Side-chain preferences of a helical minibinder against an Aeromonas DUF6630 protein

The starting design is a 64-residue minibinder with two helices, the first of which lies along its target, a DUF6630 family protein from Aeromonas. Structures are predicted, and every effect on binding is a computational judgment of the modeled interface rather than a measurement.

Target sequence: MVYVERRRKKWLLSILLSPLPEEIRAGRLNALMNTHAGELQGGIVSALVEFNSDEHWMCLNIDWRDVEEVELQGNALADIHGIKEHFICSEPGEDTSVWHMLVRYDLWLQARGYEVVLWDIDADQYTGFICRTDVLDKLLNEGRKLGLAMVKLDHVNEQ

Starting binder sequence: QKKKLTREERVKLRDKKLLVQIEIKAMKKRIAESGGDSEESAANKEYLRRLEAELKRLDEKLAQ

Computed backbone of the complex, before any changes:
């Protein structure tokens, strides 16, 4: 256990847990610093999902059937990250999938310096977060070292 | 119409489903690591069965 490695883990968790209410964030970060790598991803996602509400979205959790949730959850999450504009899908067709809407949301975010990141979990739901573009490569690299399965949204192949 | 769930209720059920899926993945990994023949492994397999039943129940509620 090297001091530099613990400091980098703490940095990574501070980014991933930033949507959490301030009053609980430090406690959850401290618990996850002591969580074994094999359970770390599940612990992070669980901590975020438990605090989702209509007004405060800590992470995306969108069923493949629920196209409307991209705009609703996406804008609530953008609000908590301080993005003052709202994403609006002007022409959702009958064949518009959740994946198509997520690609449009991701492009809208990229124009504003953010990107969608998905948790690569075995689920039939899109679960993820948004992250500033300027820290994303470091976040993904440090996460991979800790066994976290995080991927950028694929704009070519629906998954 | 069978679609009686509010958006808020549906979101809560999806969040619970995700938590169950995470725990299933963790339990499957734990069982694979234990080698299969211990009392610990048998207890883990029983817990996994309960998690999978809960997942099925949640999927049934969400299909309404």
């Amino acid at each position: 256990m090297v001091y530099v490695e613990r400091r980098r883990k703490k940095w990574l968790l501070s980014i991933l847990l930033s949507p959490l209410p301030e009053e609980i964030r430090a406690g959850r970060l401290n618990a996850l610093m002591n969580t074994h790598a094999g359970e770390l991803q599940g612990g992070i996602v669980s901590a975020l999902v438990e605090f989702n509400s209509d007004e405060h979205w800590m992470c995306l959790n969108i069923d493949w059937r629920d196209v409307e949730e991209v705009e609703l959850q996406g804008n609530a999450l953008a609000d908590i990250h301080g993005i003052k504009e709202h994403f609006i899908c002007s022409e959702p067709g009958e064949d518009t999938s959740v994946w198509h809407m997520l690609v449009r949301y991701d492009l809208w975010l990229q124009a504003r310096g953010y990107e969608v990141v998905l948790w690569d979990i075995d689920a039939d739901q899109y679960t993820g977060f948004i992250c500033r573009t300027d820290v994303l490569d470091k976040l993904l690299n440090e996460g991979r070292k800790l066994g976290l399965a995080m991927v950028k949204l694929d704009h070519v192949n629906e998954q | 119409q069978k679609k009686k769930l509010t958006r808020e209720e549906r979101v809560k059920l999806r969040d619970k489903k995700l938590l169950v899926q995470i725990e299933i993945k963790a339990m499957k990994k734990r069982i694979a690591e234990s080698g299969g023949d211990s009392e610990e492994s048998a207890a883990n397999k029983e817990y996994l069965r309960r998690l999978e039943a809960e997942l099925k129940r949640l999927d049934e509620k969400l299909a309404q």

Near the beginning of this helix, binder Arg7 forms a salt bridge with target Glu69 and rests on Leu72, while binder Glu8 lies against the similarly charged target Asp54 and binder Val11 meets target Trp57. Further along, binder Arg14 pairs with target Asp66, and binder Asp15 hydrogen-bonds to target Asn61. The binder's Leu18, Leu19 and Ile22 then cover a largely nonpolar patch that includes the target's Gly42, Val45, Val49 and Ile121. Each variant is made from, and compared with, the best design so far, called the current lead. All mutations are in the binder.

Modeling suggests that, upon Ala32Glu, the binder retains its affinity for the target. Neither side chain makes a lasting contact from this part of the first helix. A hydrogen bond appears between binder Lys25 and the backbone of target Asp120 without evident benefit, and the starting design remains the current lead.

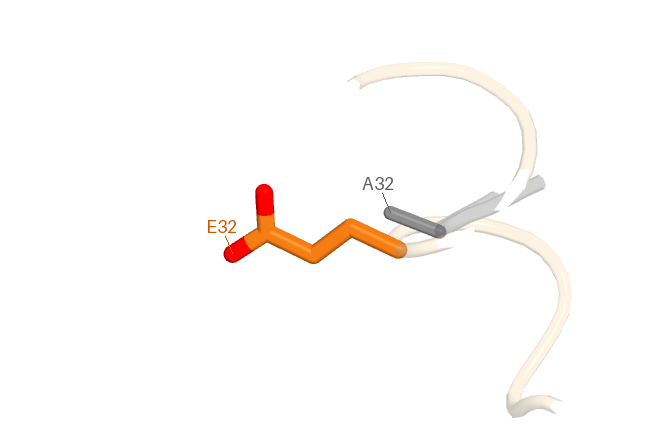
Ala32Glu, with the old side chain in gray and the new in orange; target residues, blue in these close-ups, are too distant to be drawn here. These views use one predicted model apiece and draw its polar contacts as dashes; some don't hold up in repeat predictions, and the text doesn't count them.

When Glu8Lys and Leu19Ile are introduced together, the predicted complex is about as tight as before. Lysine removes the like-charge pairing with target Asp54 but forms no salt bridge, and isoleucine rests on target Ser46 and Val49 just as leucine does. Neither mutation is retained.

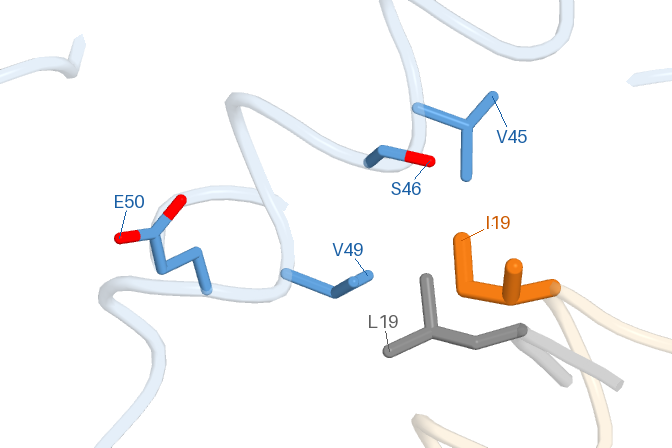
Leu19Ile beside target Val45, Ser46, Val49 and Glu50.

Glu8Arg combined with Lys29Thr is, on the computed evidence, of little consequence for binding. Arg8 does form a salt bridge with target Asp54, whereas Thr29 gives up the lysine's marginal contact with target Gly38, and binder Leu19 loses touch with target Val49. These effects may cancel or may each be small; the current lead is unchanged.

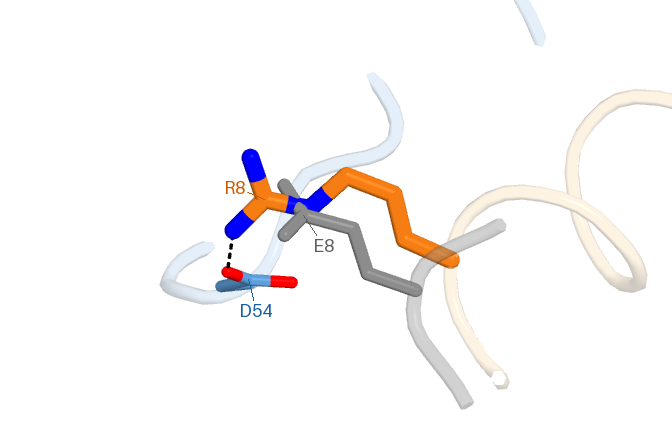
Glu8Arg beside target Asp54.

For Arg14Gln with Leu18Phe, the prediction is no appreciable difference. Gln14 preserves the backbone hydrogen bond to target Asn61 but loses the arginine's contact with Asp63 and salt bridge with Asp66. The larger Phe18 keeps the leucine's contacts with target Val45, Ile121 and Thr127 and also reaches Asn61 and Trp119. Extra packing may offset the lost charge pair, though the mutations are not tested separately. The pair is set aside.

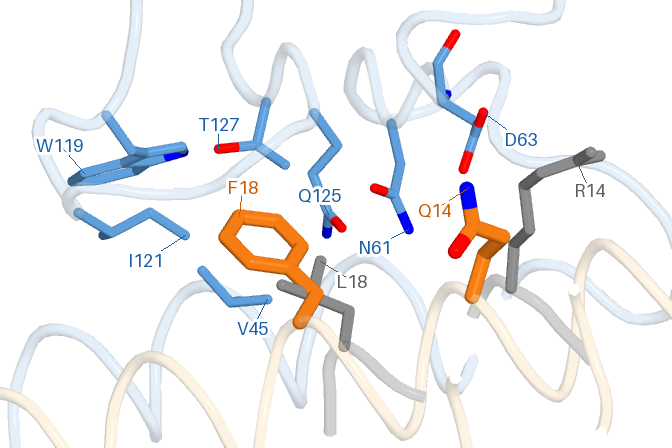
Leu18Phe and Arg14Gln among target Val45, Asn61, Asp63, Trp119, Ile121, Gln125 and Thr127.

The grip of the Lys29Phe variant on the target is predicted to tighten. Toward the far end of the first helix, lysine only grazes target Gly38, and phenylalanine only grazes Glu39. A flat ring may settle against this loop better than a flexible charged chain, but such faint contacts do not really explain the gain. This variant becomes the current lead.

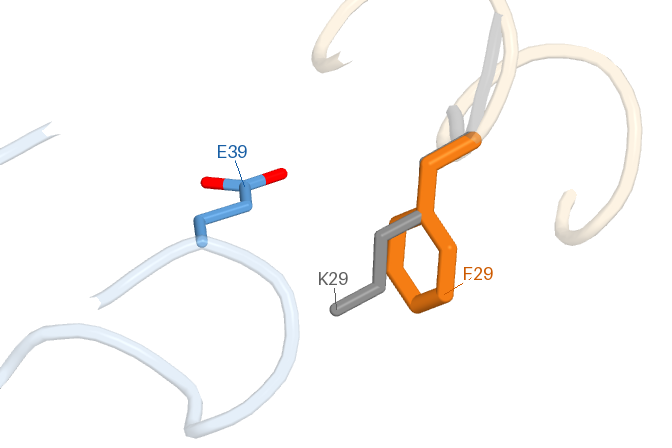
Lys29Phe near target Glu39, with the old binder laid onto the new pose.

Upon Asp15Asn, modeling suggests that the binder gains affinity. In the current lead, Asp15 lies on target Val49 and hydrogen-bonds to Asn52 and Asn61. Asparagine keeps the Val49 contact and the Asn61 bond, drops the bond to Asn52, and additionally packs against target Trp57. A neutral amide is probably easier to bury beside these nonpolar groups than a carboxylate, which is costly to strip of water. Asn15 is carried forward with Phe29.

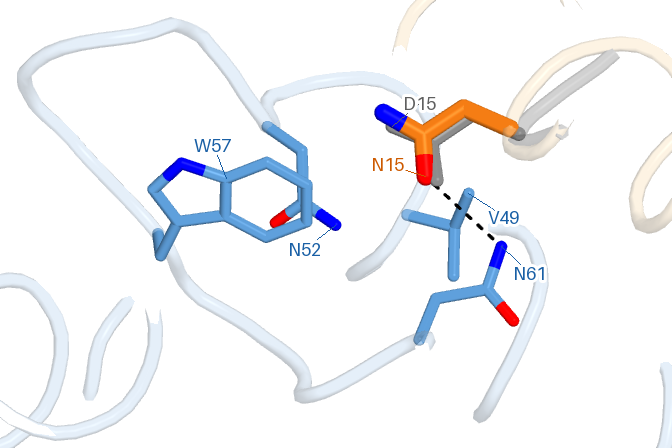
Asp15Asn among target Val49, Asn52, Trp57 and Asn61.

When Glu52Gln is introduced, the modeled complex is essentially no tighter or weaker. This position is on the binder's second helix, and neither acid nor amide engages the target consistently. Glu52 stays.

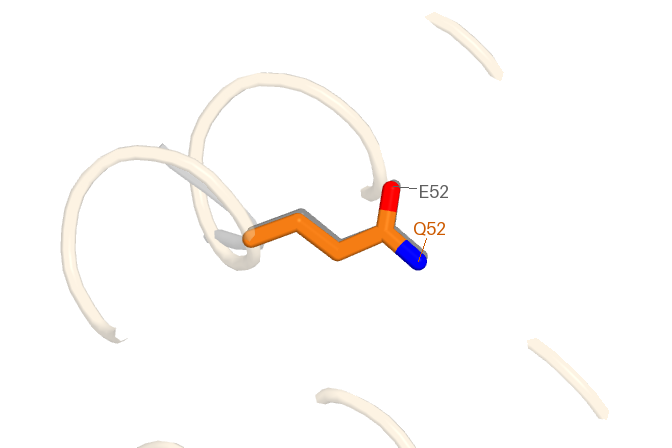
Glu52Gln, with no target residue close enough to be drawn.

Arg10His together with Leu18Val reads, in the predictions, as a large loss for binding. Histidine, like arginine, only brushes target Asp66. Leu18 in the current lead lies on target Asn61 and Thr127, whereas the shorter valine touches Val49 and Asn61 and no longer reaches Thr127. Binder Asn15 also parts from target Trp57, and binder Ile22 from target Ser46. The contacts point toward position 18, although His10 cannot be cleared, and both mutations are discarded.

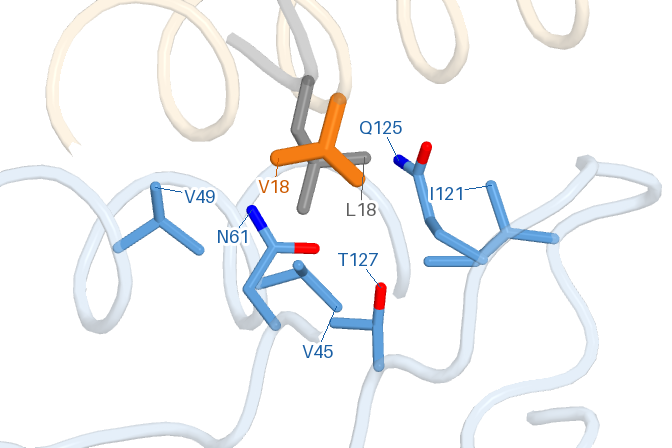
Leu18Val among target Val45, Val49, Asn61, Ile121, Gln125 and Thr127.

For Arg14Tyr with Leu18Gln, the computed verdict is much worse. Tyr14 keeps the backbone bond to target Asn61 and hydrogen-bonds to Asp66, but cannot replace the arginine's salt bridges with Asp63 and Asp66. Gln18 hydrogen-bonds to target Gln125 while placing a polar amide against Val45 and Val49, and binder Asn15 again loses target Trp57. Lost charge pairing and burial of a polar group are both plausible causes. The current lead stands.

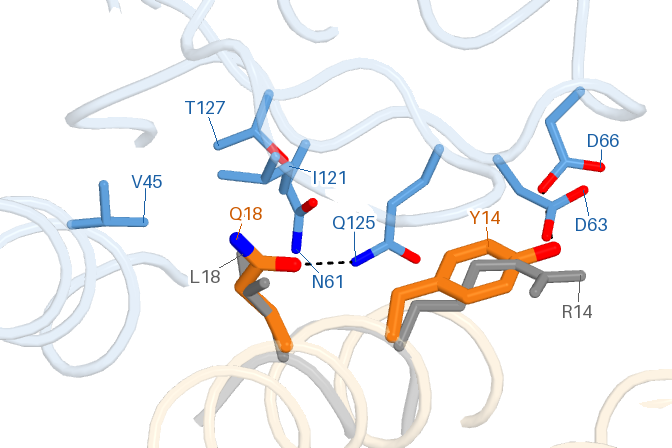
Arg14Tyr and Leu18Gln among target Val45, Asn61, Asp63, Asp66, Ile121, Gln125 and Thr127.

The Ile22Phe variant's hold on the target is expected to loosen greatly. Isoleucine fits against Gly42, Val45 and Ser46 on a target helix. Phenylalanine keeps Gly42 and Val45 and reaches Gln41 and Ile121, but leaves Ser46, while binder Asn15 loses target Trp57. Glycine's lack of a side chain lets a partner approach closely, and the ring may be too bulky for that fit. Ile22 is kept.

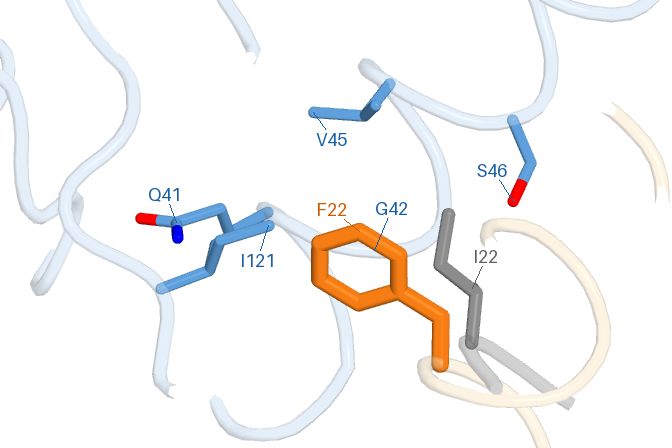
Ile22Phe among target Gln41, Gly42, Val45, Ser46 and Ile121.

Modeling suggests that Leu18Ile costs the binder much of its affinity. The side chain trades target Asn61 and Thr127 for Val49 and Ile121, and the contact between binder Asn15 and target Trp57 disappears. Because these residues are isomers and nothing else is mutated, shape is the likely cause. Isoleucine, like valine, branches next to the backbone, whereas leucine and the phenylalanine tolerated alongside Gln14 branch further out. Leu18 remains.

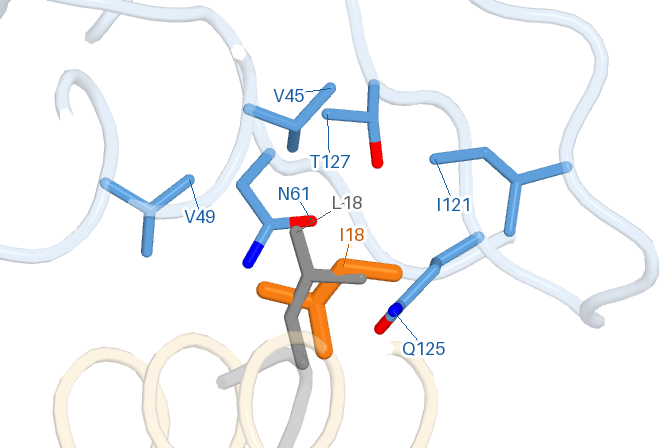
Leu18Ile among target Val45, Val49, Asn61, Ile121, Gln125 and Thr127.

With Arg7Gln introduced, the predicted complex is far weaker. Arginine forms a salt bridge with target Glu69 and lies against Leu72, but the variant cannot be placed on the target with confidence, so its contacts are unknown. The shorter, uncharged glutamine presumably fails to anchor this end of the helix, and it is not adopted.

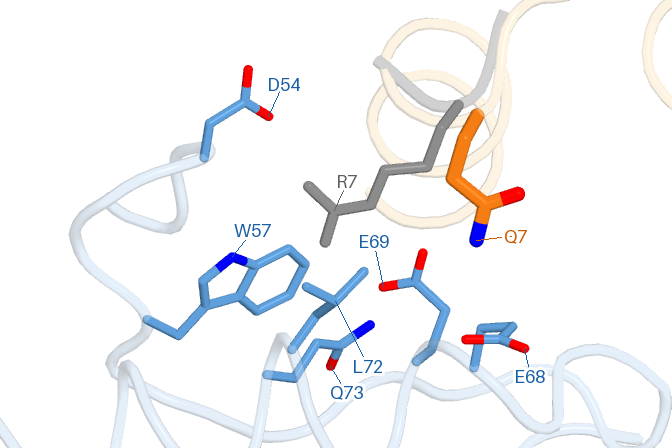
Arg7Gln laid onto the earlier design's pose, near target Asp54, Trp57, Glu68, Glu69, Leu72 and Gln73.

Glu8Lys paired with Asn44Tyr amounts to a predicted gain for binding. Lys8 turns the like-charge pairing with target Asp54 into a salt bridge, although binder Lys17 loses its own with target Asp124. Position 44, on the second helix, has no persistent target contact as either residue. The charge reversal is the more visible explanation, but earlier variants with a positive residue at position 8 show no net gain, so neither mutation can be credited alone. Both enter the current lead.

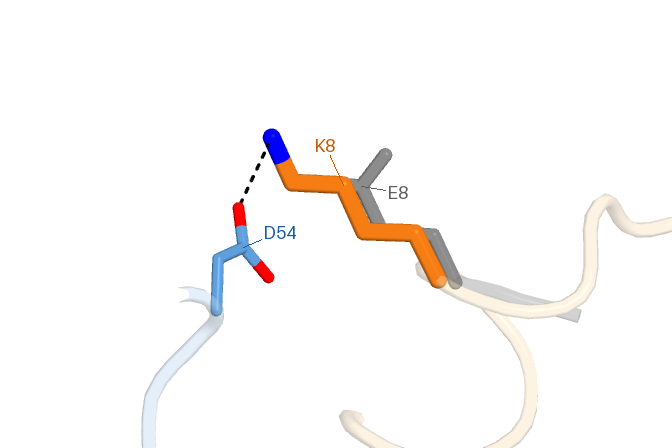
Glu8Lys beside target Asp54.

For Ala42Lys, the computed call is no real difference. Both alanine and lysine stay clear of the target at this second-helix position. The salt bridge between binder Lys17 and target Asp124 returns without apparent advantage, and Ala42 is retained.

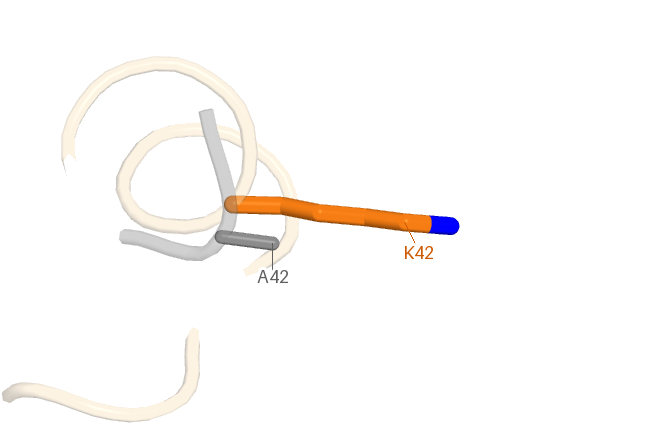
Ala42Lys, with no target residue close enough to be drawn.

The grip of the Phe29Glu variant is predicted to loosen sharply. In the current lead the ring packs against target Gly38 and Glu39, whereas glutamate scarcely reaches Gly38. Binder Arg30 also loses contact with target Glu39, and binder Leu18 with target Val49. Removing the ring and bringing a negative charge near Glu39 probably both contribute, so Phe29 stays.

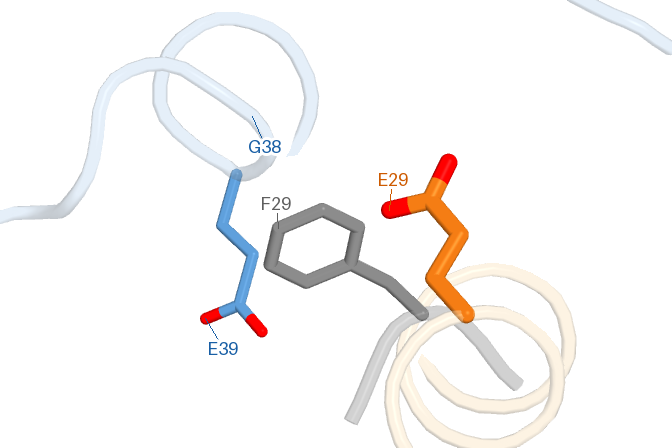
Phe29Glu beside target Gly38 and Glu39.

Upon Lys4Pro, modeling indicates that affinity is preserved. The position lies in the loop preceding the first helix, where proline's rigid backbone is plausibly easy to accommodate, and neither residue holds a target contact. The current lead is unchanged.

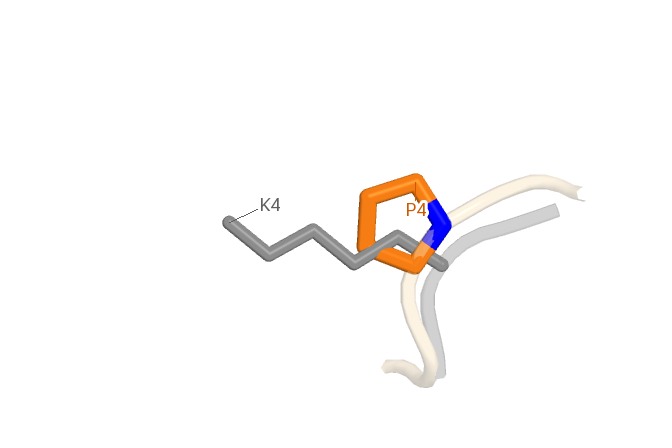
Lys4Pro, with no target residue close enough to be drawn.

When Lys3Arg is introduced, the complex is predicted to be much as it was. The exchange conserves charge in the same loop, with no stable target contact before or after. Binder Arg7 adds packing against target Glu69 to no discernible effect, and the mutation is not kept.

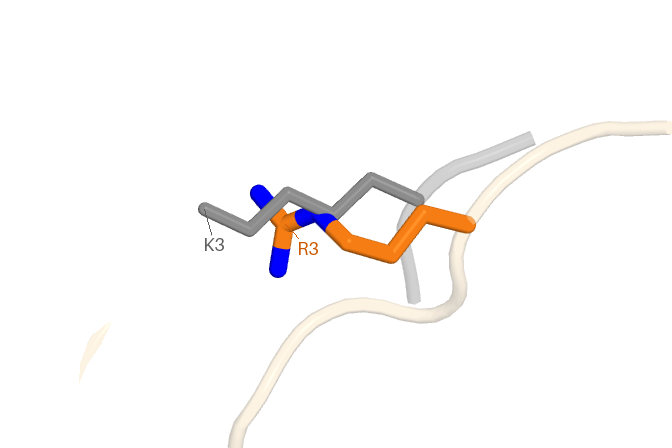
Lys3Arg, with no target residue close enough to be drawn.

Ile22Arg represents a severe predicted loss for binding. Where isoleucine nests against target Gly42, Val45 and Ser46, the arginine variant yields no reliable bound arrangement. Taken with the phenylalanine result, this suggests a site with little room for larger side chains, and one where a charge would be hard to bury. Ile22 is retained.

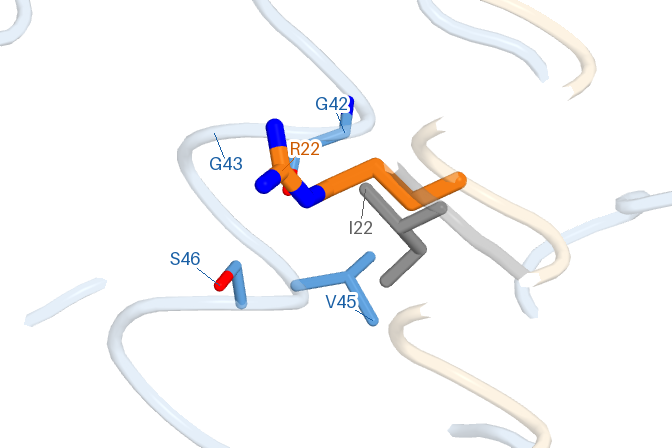
Ile22Arg beside target Gly42, Gly43, Val45 and Ser46.

The best design overall carries Glu8Lys, Asp15Asn, Lys29Phe and Asn44Tyr. Its interface is modeled with confidence, and it is predicted to bind far better than the starting design.

Final binder sequence: QKKKLTRKERVKLRNKKLLVQIEIKAMKFRIAESGGDSEESAAYKEYLRRLEAELKRLDEKLAQ

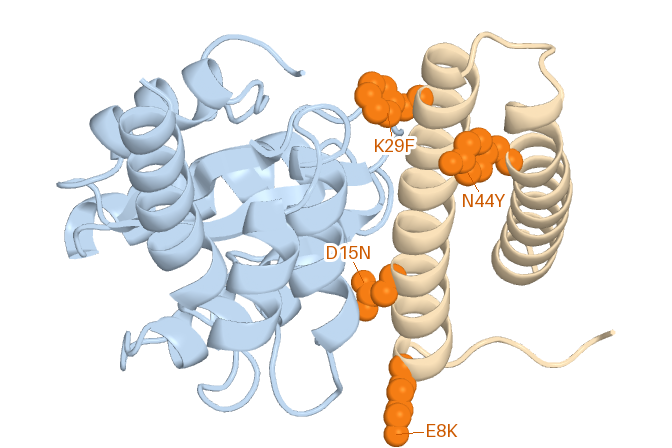
The final complex, with the target in pale blue, the binder in pale orange and side chains that differ from the start as orange spheres.

The predictions favor a binder helix that offers positive charge to the target's acidic residues and closely fitted, uncharged side chains to its nonpolar patch. Arg7, against target Glu69 and Leu72, has the clearest support among the charged positions. In the final model, binder Lys8 also pairs with target Asp54, Arg10 with Asp66, Glu68 and Glu69, and Arg14 with Asp63 and Asp66, although their separate contributions are unresolved. Position 15 favors a neutral amide that bonds to target Asn61 while lying on Val49 and Trp57. Position 18 favors leucine, or possibly phenylalanine; position 22 favors compact isoleucine over target Gly42; and position 29 favors an aromatic ring against the target's Gly38 and Glu39.

The same predictions argue against glutamine at position 7, acids at 15 or 29, branching next to the backbone and perhaps polarity at 18, and larger or charged residues at 22. Single mutations away from the interface change little, and an added contact is no guarantee of better predicted binding.